A phenylalanine sits on a short strand between a glycine and an arginine, offering an aromatic ring amid mostly polar neighbours. This patch and the helices beside it form our site on the target, a MerR family transcriptional regulator from Bacillota. The binder is a nanobody, numbered sequentially along its chain, with binding loops CDR1, CDR2 and CDR3.

Target: MTQYTSGQFAKLANATLRTIRYYDKEGLLKPSFVASNGFRFYNDNDLIKLQQILLFKYLGFSLAEIKSMNLNDVDPLTLSNALFVQKKMVEEKIG

Starting nanobody: QVQLQESGGGLVQPGGSLRLSCAASGTIDDLNNMGWYRQAPGKERELVASISDEGTTNYAESVEGRFTISRDNVKNTLYLQMNSLKPEDTAMYYCRDYNYNSWGQGTQVTVSS

Co-folded model of the target and the binder:
Amino acid sequence: MTQYTSGQFAKLANATLRTIRYYDKEGLLKPSFVASNGFRFYNDNDLIKLQQILLFKYLGFSLAEIKSMNLNDVDPLTLSNALFVQKKMVEEKIG
Amino acid sequence: QVQLQESGGGLVQPGGSLRLSCAASGTIDDLNNMGWYRQAPGKERELVASISDEGTTNYAESVEGRFTISRDNVKNTLYLQMNSLKPEDTAMYYCRDYNYNSWGQGTQVTVSS
Repeated sequence: MTQYTSGQFAKLANATLRTIRYYDKEGLLKPSFVASNGFRFYNDNDLIKLQQILLFKYLGFSLAEIKSMNLNDVDPLTLSNALFVQKKMVEEKIG
Repeated sequence: QVQLQESGGGLVQPGGSLRLSCAASGTIDDLNNMGWYRQAPGKERELVASISDEGTTNYAESVEGRFTISRDNVKNTLYLQMNSLKPEDTAMYYCRDYNYNSWGQGTQVTVSS
């Protein structure tokens, strides 16, 4: 399983290192491994979780709302409803 | 891209002190995981000290208690305070940024008996 440093992980997701640190601090997305020298590492599963967080943020949800959803337990129906709501919001902006 | 430039090396007597600096420039968000390495003539480059993006430090056993790594995020500068220097500390010292895998040109530290 590929492991990324926090800097590599941020770059892959087009996010800042500050964002990755913040998500760890808030318990929203924790590293899969912390080495004895303090270097944090993320894996591909963590990248999937980060992409889900960024998707909900893009759809207009606040970080507080995303955190309250317990993103690790988001089912397909919840994701589908979120995408439906965002689709409707985009259609209204075009009109 | 990060460019790294070391300074502060020189000739010092055993028991003396030096402070190395590594100025980072280029596109920098915050200082990432950083480290100091050294290479003595005829030896492989070895880790001396590292500091994580959160500030956790780690040291090689040969320098623990004598060297202190630190940084100034406002100046984007990494430091290595070297105390109680010994002849075996003589080496070229290099700064490293782990995120970009960038190295400086090195600064020579010579501890003569």

Every structure and binding effect here is computed, and none is measured. Each mutant is compared with the parent sequence, meaning the best design so far, and all substitutions are in the binder. We begin without a reliable model of how the nanobody sits on the target.

Does a mutant with histidine in place of Ser52 in CDR2 and serine in place of Tyr98 in CDR3 lose affinity for the target?

Result: Yes, predicted affinity is lost. One loop gains a ring and the other gives one up, but neither parent nor mutant docks convincingly, so contacts cannot tell us why. We keep the starting sequence.

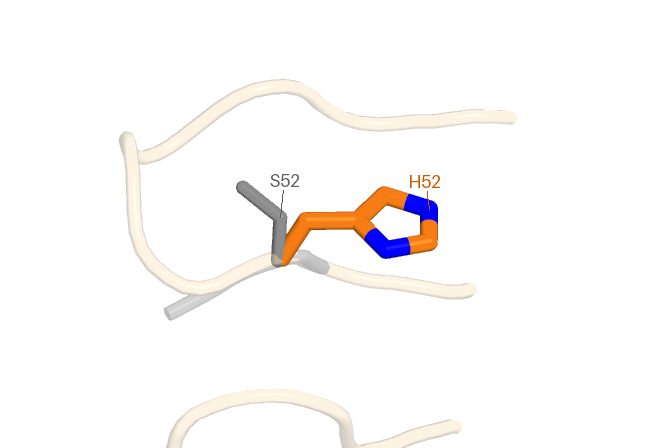
Histidine in place of Ser52, with the old binder laid onto the new pose and no target residue near enough to draw; close-ups show old side chains in gray, new ones in orange and target residues in blue. Throughout, dashed lines are the polar contacts of just the one model drawn; the description keeps to bonds found in a majority of the models.

If the binder carried glycine in place of Asn58 in CDR2 and arginine in place of Asn99 in CDR3, would its binding get stronger?

Result: No, it is predicted to weaken instead. Glycine adds flexibility and arginine a long, positive side chain, but the placement remains too uncertain to blame either. Both are dropped.

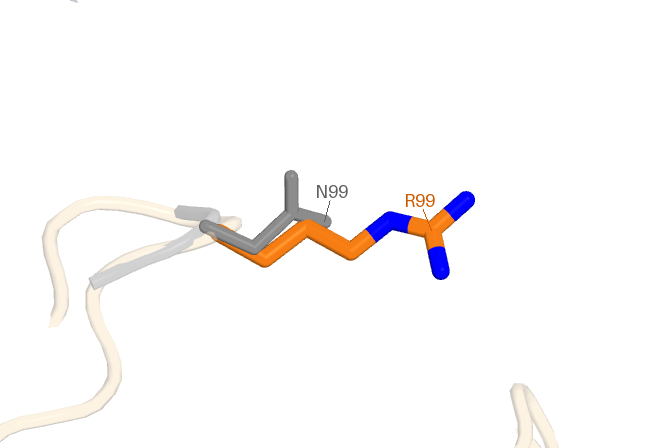
Arginine in place of Asn99, with the old binder laid onto the new pose and no target residue close enough to show.

Is binding lower or higher with phenylalanine in place of both Leu31 in CDR1 and Ser52?

Result: Lower, by prediction. Aromatic rings can bury plenty of surface when they find a matching partner, yet no trustworthy docking emerges here. The parent stays.

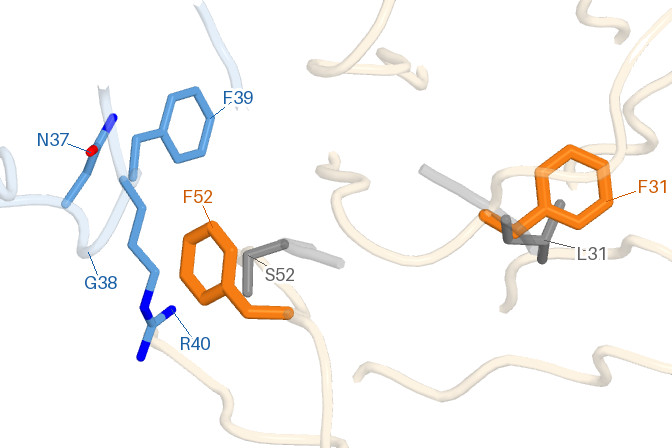
Phenylalanine in place of Ser52 and Leu31, with the target's Asn37, Gly38, Phe39 and Arg40.

Tighter or looser binding with arginine in place of Ile51 in CDR2 and lysine in place of Tyr98?

Result: Looser, in the model. Added positive charge may be unwelcome at a site bearing lysine and arginines of its own, though without a settled complex that is conjecture. Neither substitution is kept.

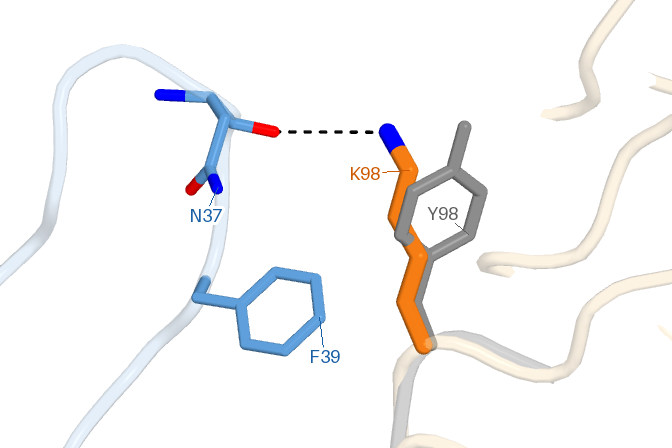
Lysine in place of Tyr98 near the target's Asn37 and Phe39, with the old binder laid onto the new pose.

Can a mutant with glutamate in place of Asp53 and serine in place of Asn58, both in CDR2, out-bind the parent sequence?

Result: Yes, it is predicted to, and a credible complex now appears. Glu53 lies against the target's Arg21 and forms salt bridges with it and Arg40, while Ser58 rests on the target's Asn37. An acid suits those arginines, but the old aspartate was acidic too, and we cannot divide the credit. This mutant becomes the parent.

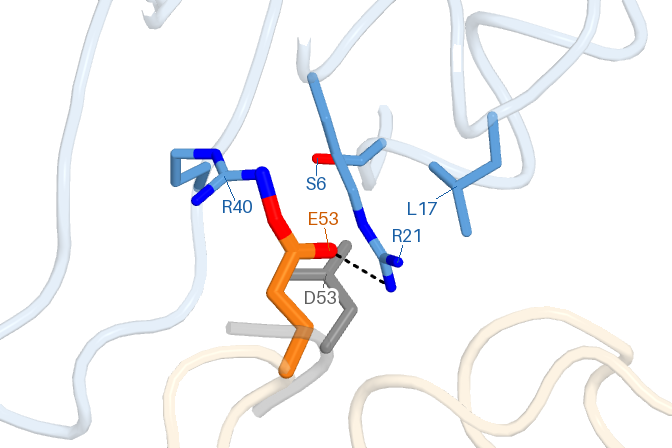
Glutamate in place of Asp53, with the target's Ser6, Leu17, Arg21 and Arg40.

Does the mutant with leucine in place of both Ser52 and Asn99 lose affinity?

Result: Yes, a large loss is predicted, and the docking becomes unreliable. In the parent, Ser52 fits against the target's Gly38 and Phe39, and Asn99 against its Gly7. Glycine leaves backbone exposed, which plausibly suits polar partners better than greasy ones. Both leucines are discarded.

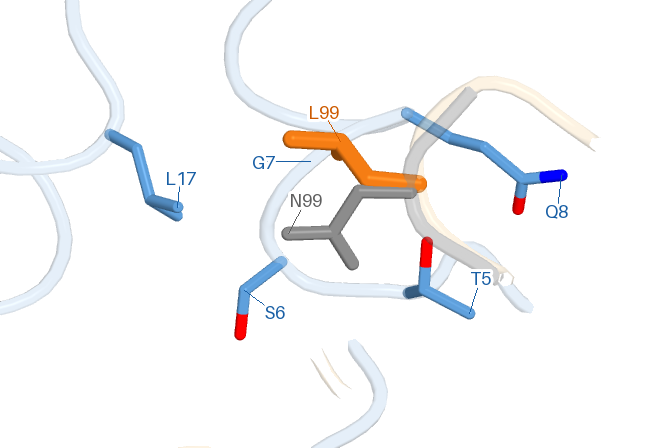
Leucine in place of Asn99, with the mutant laid onto the earlier design's pose beside the target's Thr5, Ser6, Gly7, Gln8 and Leu17.

If the binder carried proline in place of Ser58 and leucine in place of Tyr98, would binding get stronger?

Result: No, it is expected to weaken sharply, with no clear binding mode left. Ser58 touches the target's Asn37 in the parent, and Tyr98 leans on its Phe39. Proline may strain the backbone, or leucine may be a poor stand-in for a ring. The parent is unchanged.

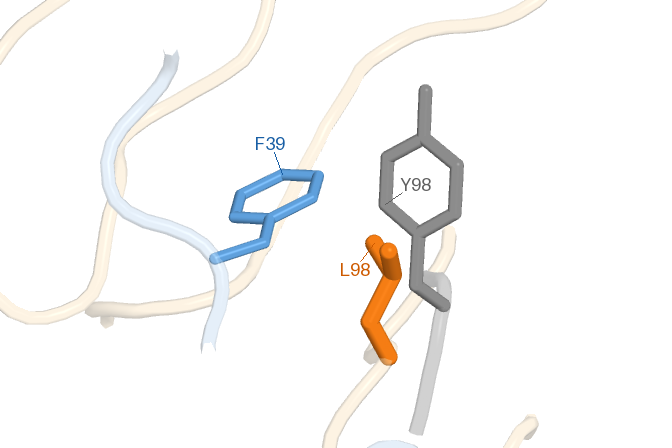
Leucine in place of Tyr98, with the target's Phe39.

Is binding lower or higher with tyrosine in place of Leu31 and arginine in place of Glu53?

Result: Far lower, by prediction, and the model no longer places the binder with confidence. Leu31 only grazes the target's Arg21, whereas Glu53 pairs with Arg21 and Arg40. Repulsion from the reversed charge is the likelier cause, though the tyrosine may contribute. We keep neither.

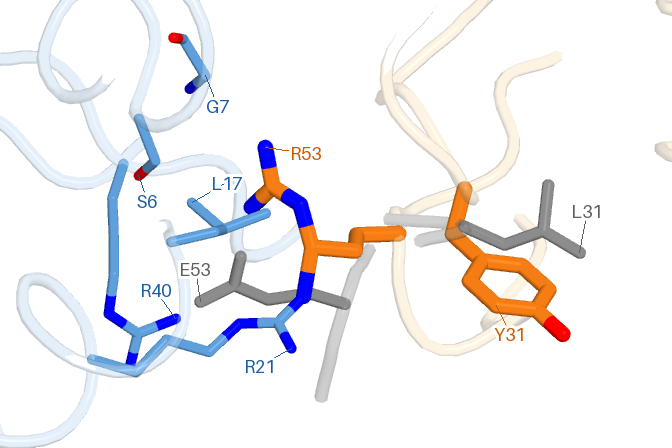
Arginine in place of Glu53 and tyrosine in place of Leu31, with the target's Ser6, Gly7, Leu17, Arg21 and Arg40.

Tighter or looser binding with asparagine in place of Ser52 and aspartate in place of Asn99?

Result: Tighter, as computed. Asn52 keeps serine's packing on the target's Gly38 and Phe39 and adds a hydrogen bond to the Gly38 backbone. Asp99 stays against the target's Gly7 and gains a hydrogen bond to Thr5. Elsewhere, the binder's Asn33 now hydrogen-bonds to the target's Ser6, and the backbone of Tyr98 to its Gln8.

These gains seem to outweigh the costs: Glu53 loses its salt bridge to Arg21, and the binder's Thr56 eases off the target's Asn37 and Gly38. Both substitutions go forward.

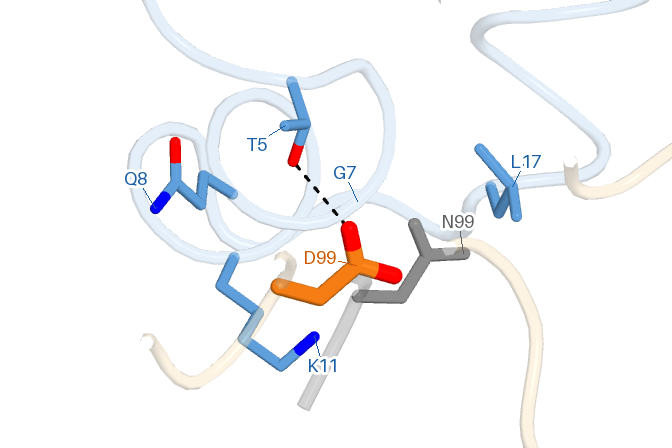
Aspartate in place of Asn99, with the target's Thr5, Gly7, Gln8, Lys11 and Leu17.

Can a mutant with tyrosine in place of Asn33 in CDR1 and threonine in place of Ser50 in CDR2 out-bind the parent sequence?

Result: Yes, the prediction is that it can. Tyr33 retains asparagine's hydrogen bond to the target's Ser6 and its contact with Phe39, but also reaches Thr5 and Arg40 and hydrogen-bonds to the Arg40 backbone. A ring tipped with a hydroxyl seems well suited to this mixed surface. Thr50 touches Phe39 as serine does and adds a hydrogen bond to the target's Asn37.

Nearby, the binder's Asn32 gains hydrogen bonds to the target's Ser6 and Arg21, while Glu53 gives up a hydrogen bond to Ser6 and recovers its salt bridge to Arg21. We adopt the pair.

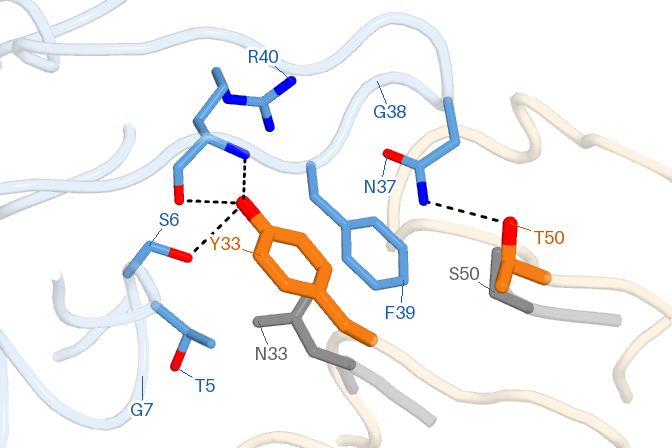
Tyrosine in place of Asn33 and threonine in place of Ser50, with the target's Thr5 to Gly7 and Asn37 to Arg40.

Does the mutant with glutamine in place of Tyr33 and tryptophan in place of Thr50 lose affinity?

Result: Yes, predicted affinity falls steeply, and no dependable complex remains. Both parent residues touch the target's Phe39. Glutamine probably cannot replace the broad tyrosine ring, and tryptophan may be too large for threonine's space. The parent stands.

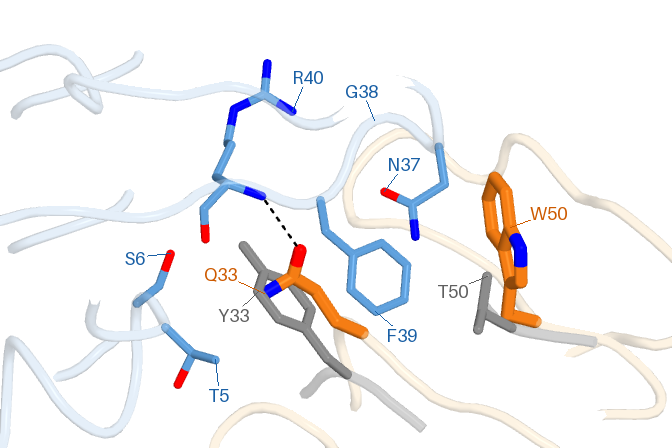
Glutamine in place of Tyr33 and tryptophan in place of Thr50, with the target's Thr5, Ser6 and Asn37 to Arg40.

If the binder carried aspartate in place of Glu53, would binding get stronger?

Result: Yes, it is predicted to, and this substitution alone earns the credit. Asp53 packs against the target's Arg21 and pairs with Arg21 and Arg40 just as glutamate does, so the contacts do not explain the gain. Perhaps the shorter side chain gives up less freedom on binding. We keep this return to the starting residue, which hints that Ser58 was the useful half of the earlier pair, although the surroundings have since changed.

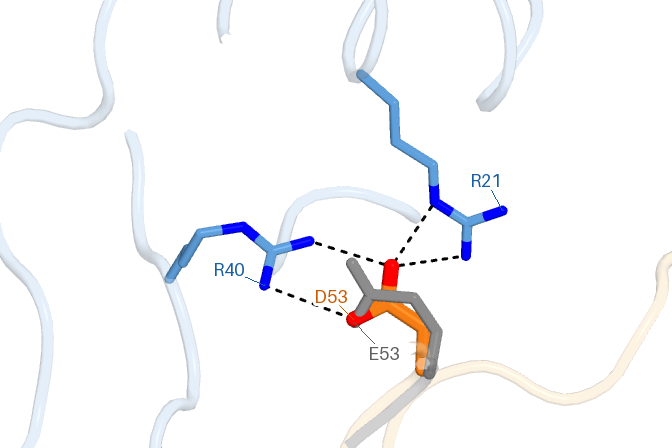
Aspartate in place of Glu53, with the target's Arg21 and Arg40.

Is binding lower or higher with phenylalanine in place of Tyr33 and histidine in place of Tyr98?

Result: Much lower, in the model, and the docking turns uncertain. Phenylalanine lacks the hydroxyl that presumably lets Tyr33 hydrogen-bond to the target's Ser6 and Arg40 backbone. Histidine offers the target's Phe39 a smaller, more polar ring than Tyr98 does. Either could be responsible, and both tyrosines stay.

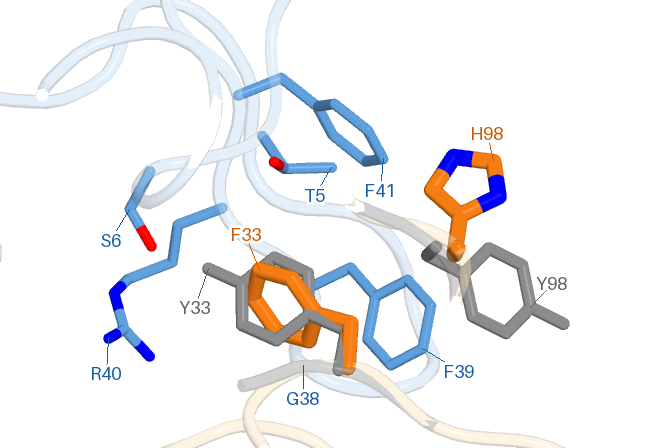
Phenylalanine in place of Tyr33 and histidine in place of Tyr98, with the mutant laid onto the earlier design's pose beside the target's Thr5, Ser6 and Gly38 to Phe41.

Tighter or looser binding with asparagine in place of Tyr33 and serine in place of Asn52?

Result: Much looser, by prediction, though the binder still docks. Asn33 keeps the target's Ser6 and Phe39 but misses Thr5 and Arg40, and Ser52 packs without bonding to the target's Gly38 backbone. Hydrogen bonds from the binder's Asn32 to Ser6 and from its Asp99 backbone to Gln8 also vanish, while Thr56 settles back on the target's Asn37. The shorter side chains apparently reach too little of the site, so we retain the parent.

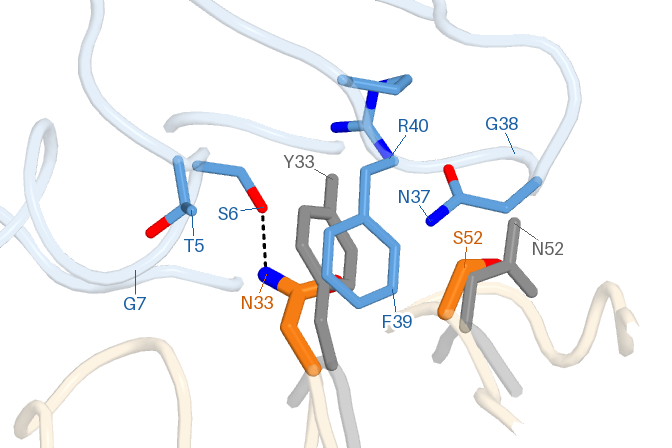
Asparagine in place of Tyr33 and serine in place of Asn52, with the target's Thr5 to Gly7 and Asn37 to Arg40.

Can a mutant with asparagine in place of both Ser58 and Asp99 out-bind the parent sequence?

Result: No, it is predicted to fall far short. Asn58 still touches the target's Asn37. Asn99 still touches its Gly7, but the hydrogen bonds to Thr5 and Gln8 are gone. The binder's Asn32 also releases the target's Arg21, and Tyr100 leaves its Lys11. The visible damage points toward position 99, where a carboxylate may be the better hydrogen-bond acceptor, but position 58 is not cleared. Neither is kept.

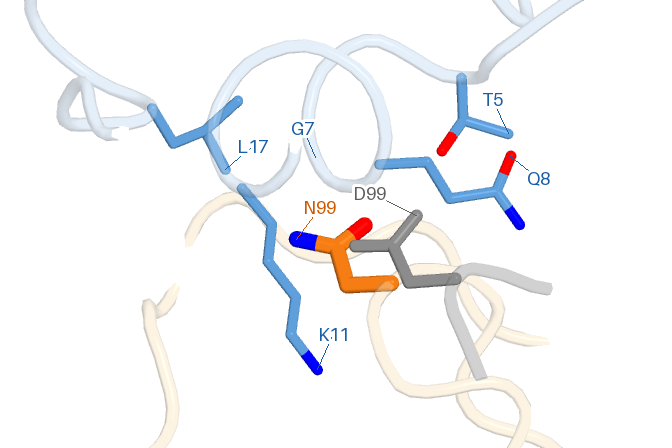
Asparagine in place of Asp99, with the target's Thr5, Gly7, Gln8, Lys11 and Leu17.

Does the mutant with aspartate in place of Asn32 in CDR1 and glutamate in place of Thr56 in CDR2 lose affinity?

Result: Yes, the predicted loss is large, despite attractive new contacts. Asp32 keeps the target's Ser6 and Leu17, turns the hydrogen bond with Arg21 into a salt bridge, and adds packing and a backbone hydrogen bond at Gly7. Glu56 pairs with the target's Arg40, where threonine only brushes Asn37 and Gly38.

However, Tyr33 loses its hydrogen bond to Ser6 and its packing on Arg40, and Asn52 loses its bond to the Gly38 backbone. The extra acids may pull the binder out of register or crowd the acids already present. The parent is retained.

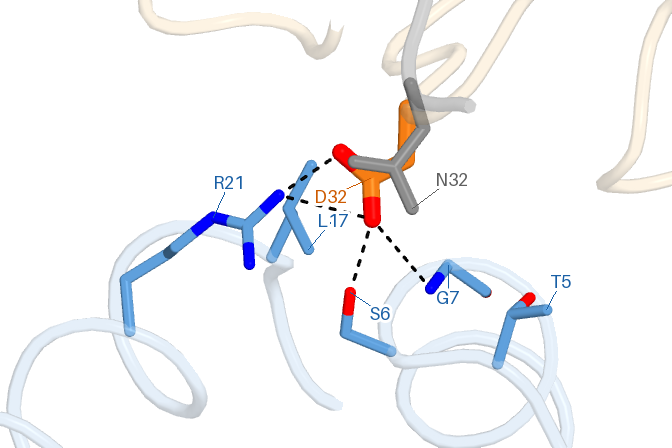
Aspartate in place of Asn32, with the target's Thr5, Ser6, Gly7, Leu17 and Arg21.

The best design overall is therefore the mutant that restores Asp53. It differs from the start by Tyr33, Thr50, Asn52, Ser58 and Asp99, and is predicted to bind far better, through a confidently modelled interface.

Final nanobody: QVQLQESGGGLVQPGGSLRLSCAASGTIDDLNYMGWYRQAPGKERELVATINDEGTTSYAESVEGRFTISRDNVKNTLYLQMNSLKPEDTAMYYCRDYDYNSWGQGTQVTVSS

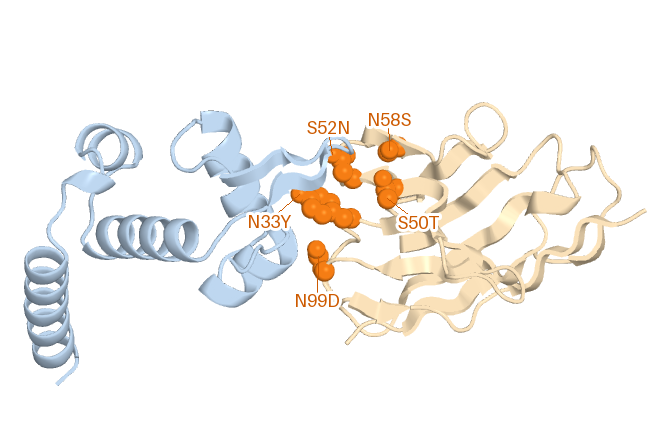
The whole final complex, with the target pale blue, the binder pale orange and side chains that differ from the start as orange spheres.

So what does this target want? The predictions favor surrounding its Phe39 with tyrosines at binder positions 33 and 98 and compact polar residues at 50 and 52, with Tyr33 and Asn52 also hydrogen-bonding to the strand's backbone. They favor aspartate at 53 for the target's Arg21 and Arg40, supported by the binder's Glu54, and aspartate at 99 for the target's Thr5, Gly7 and Gln8. A neutral asparagine at 32 serves the target's Ser6, Leu17 and Arg21, and a small serine at 58 meets its Asn37. The binder's Asp29 and Tyr100 attend to the target's Lys11, though neither is tested here.

The predictions disfavor added positive charge, bulky or greasy residues at 50, 52 and 99, and replacing either of the tyrosines beside Phe39, with the caution that these lessons come from paired substitutions. Even on this positively charged site, they do not favor extra salt bridges that come at the expense of the hydrogen bonds made by Tyr33 and Asn52.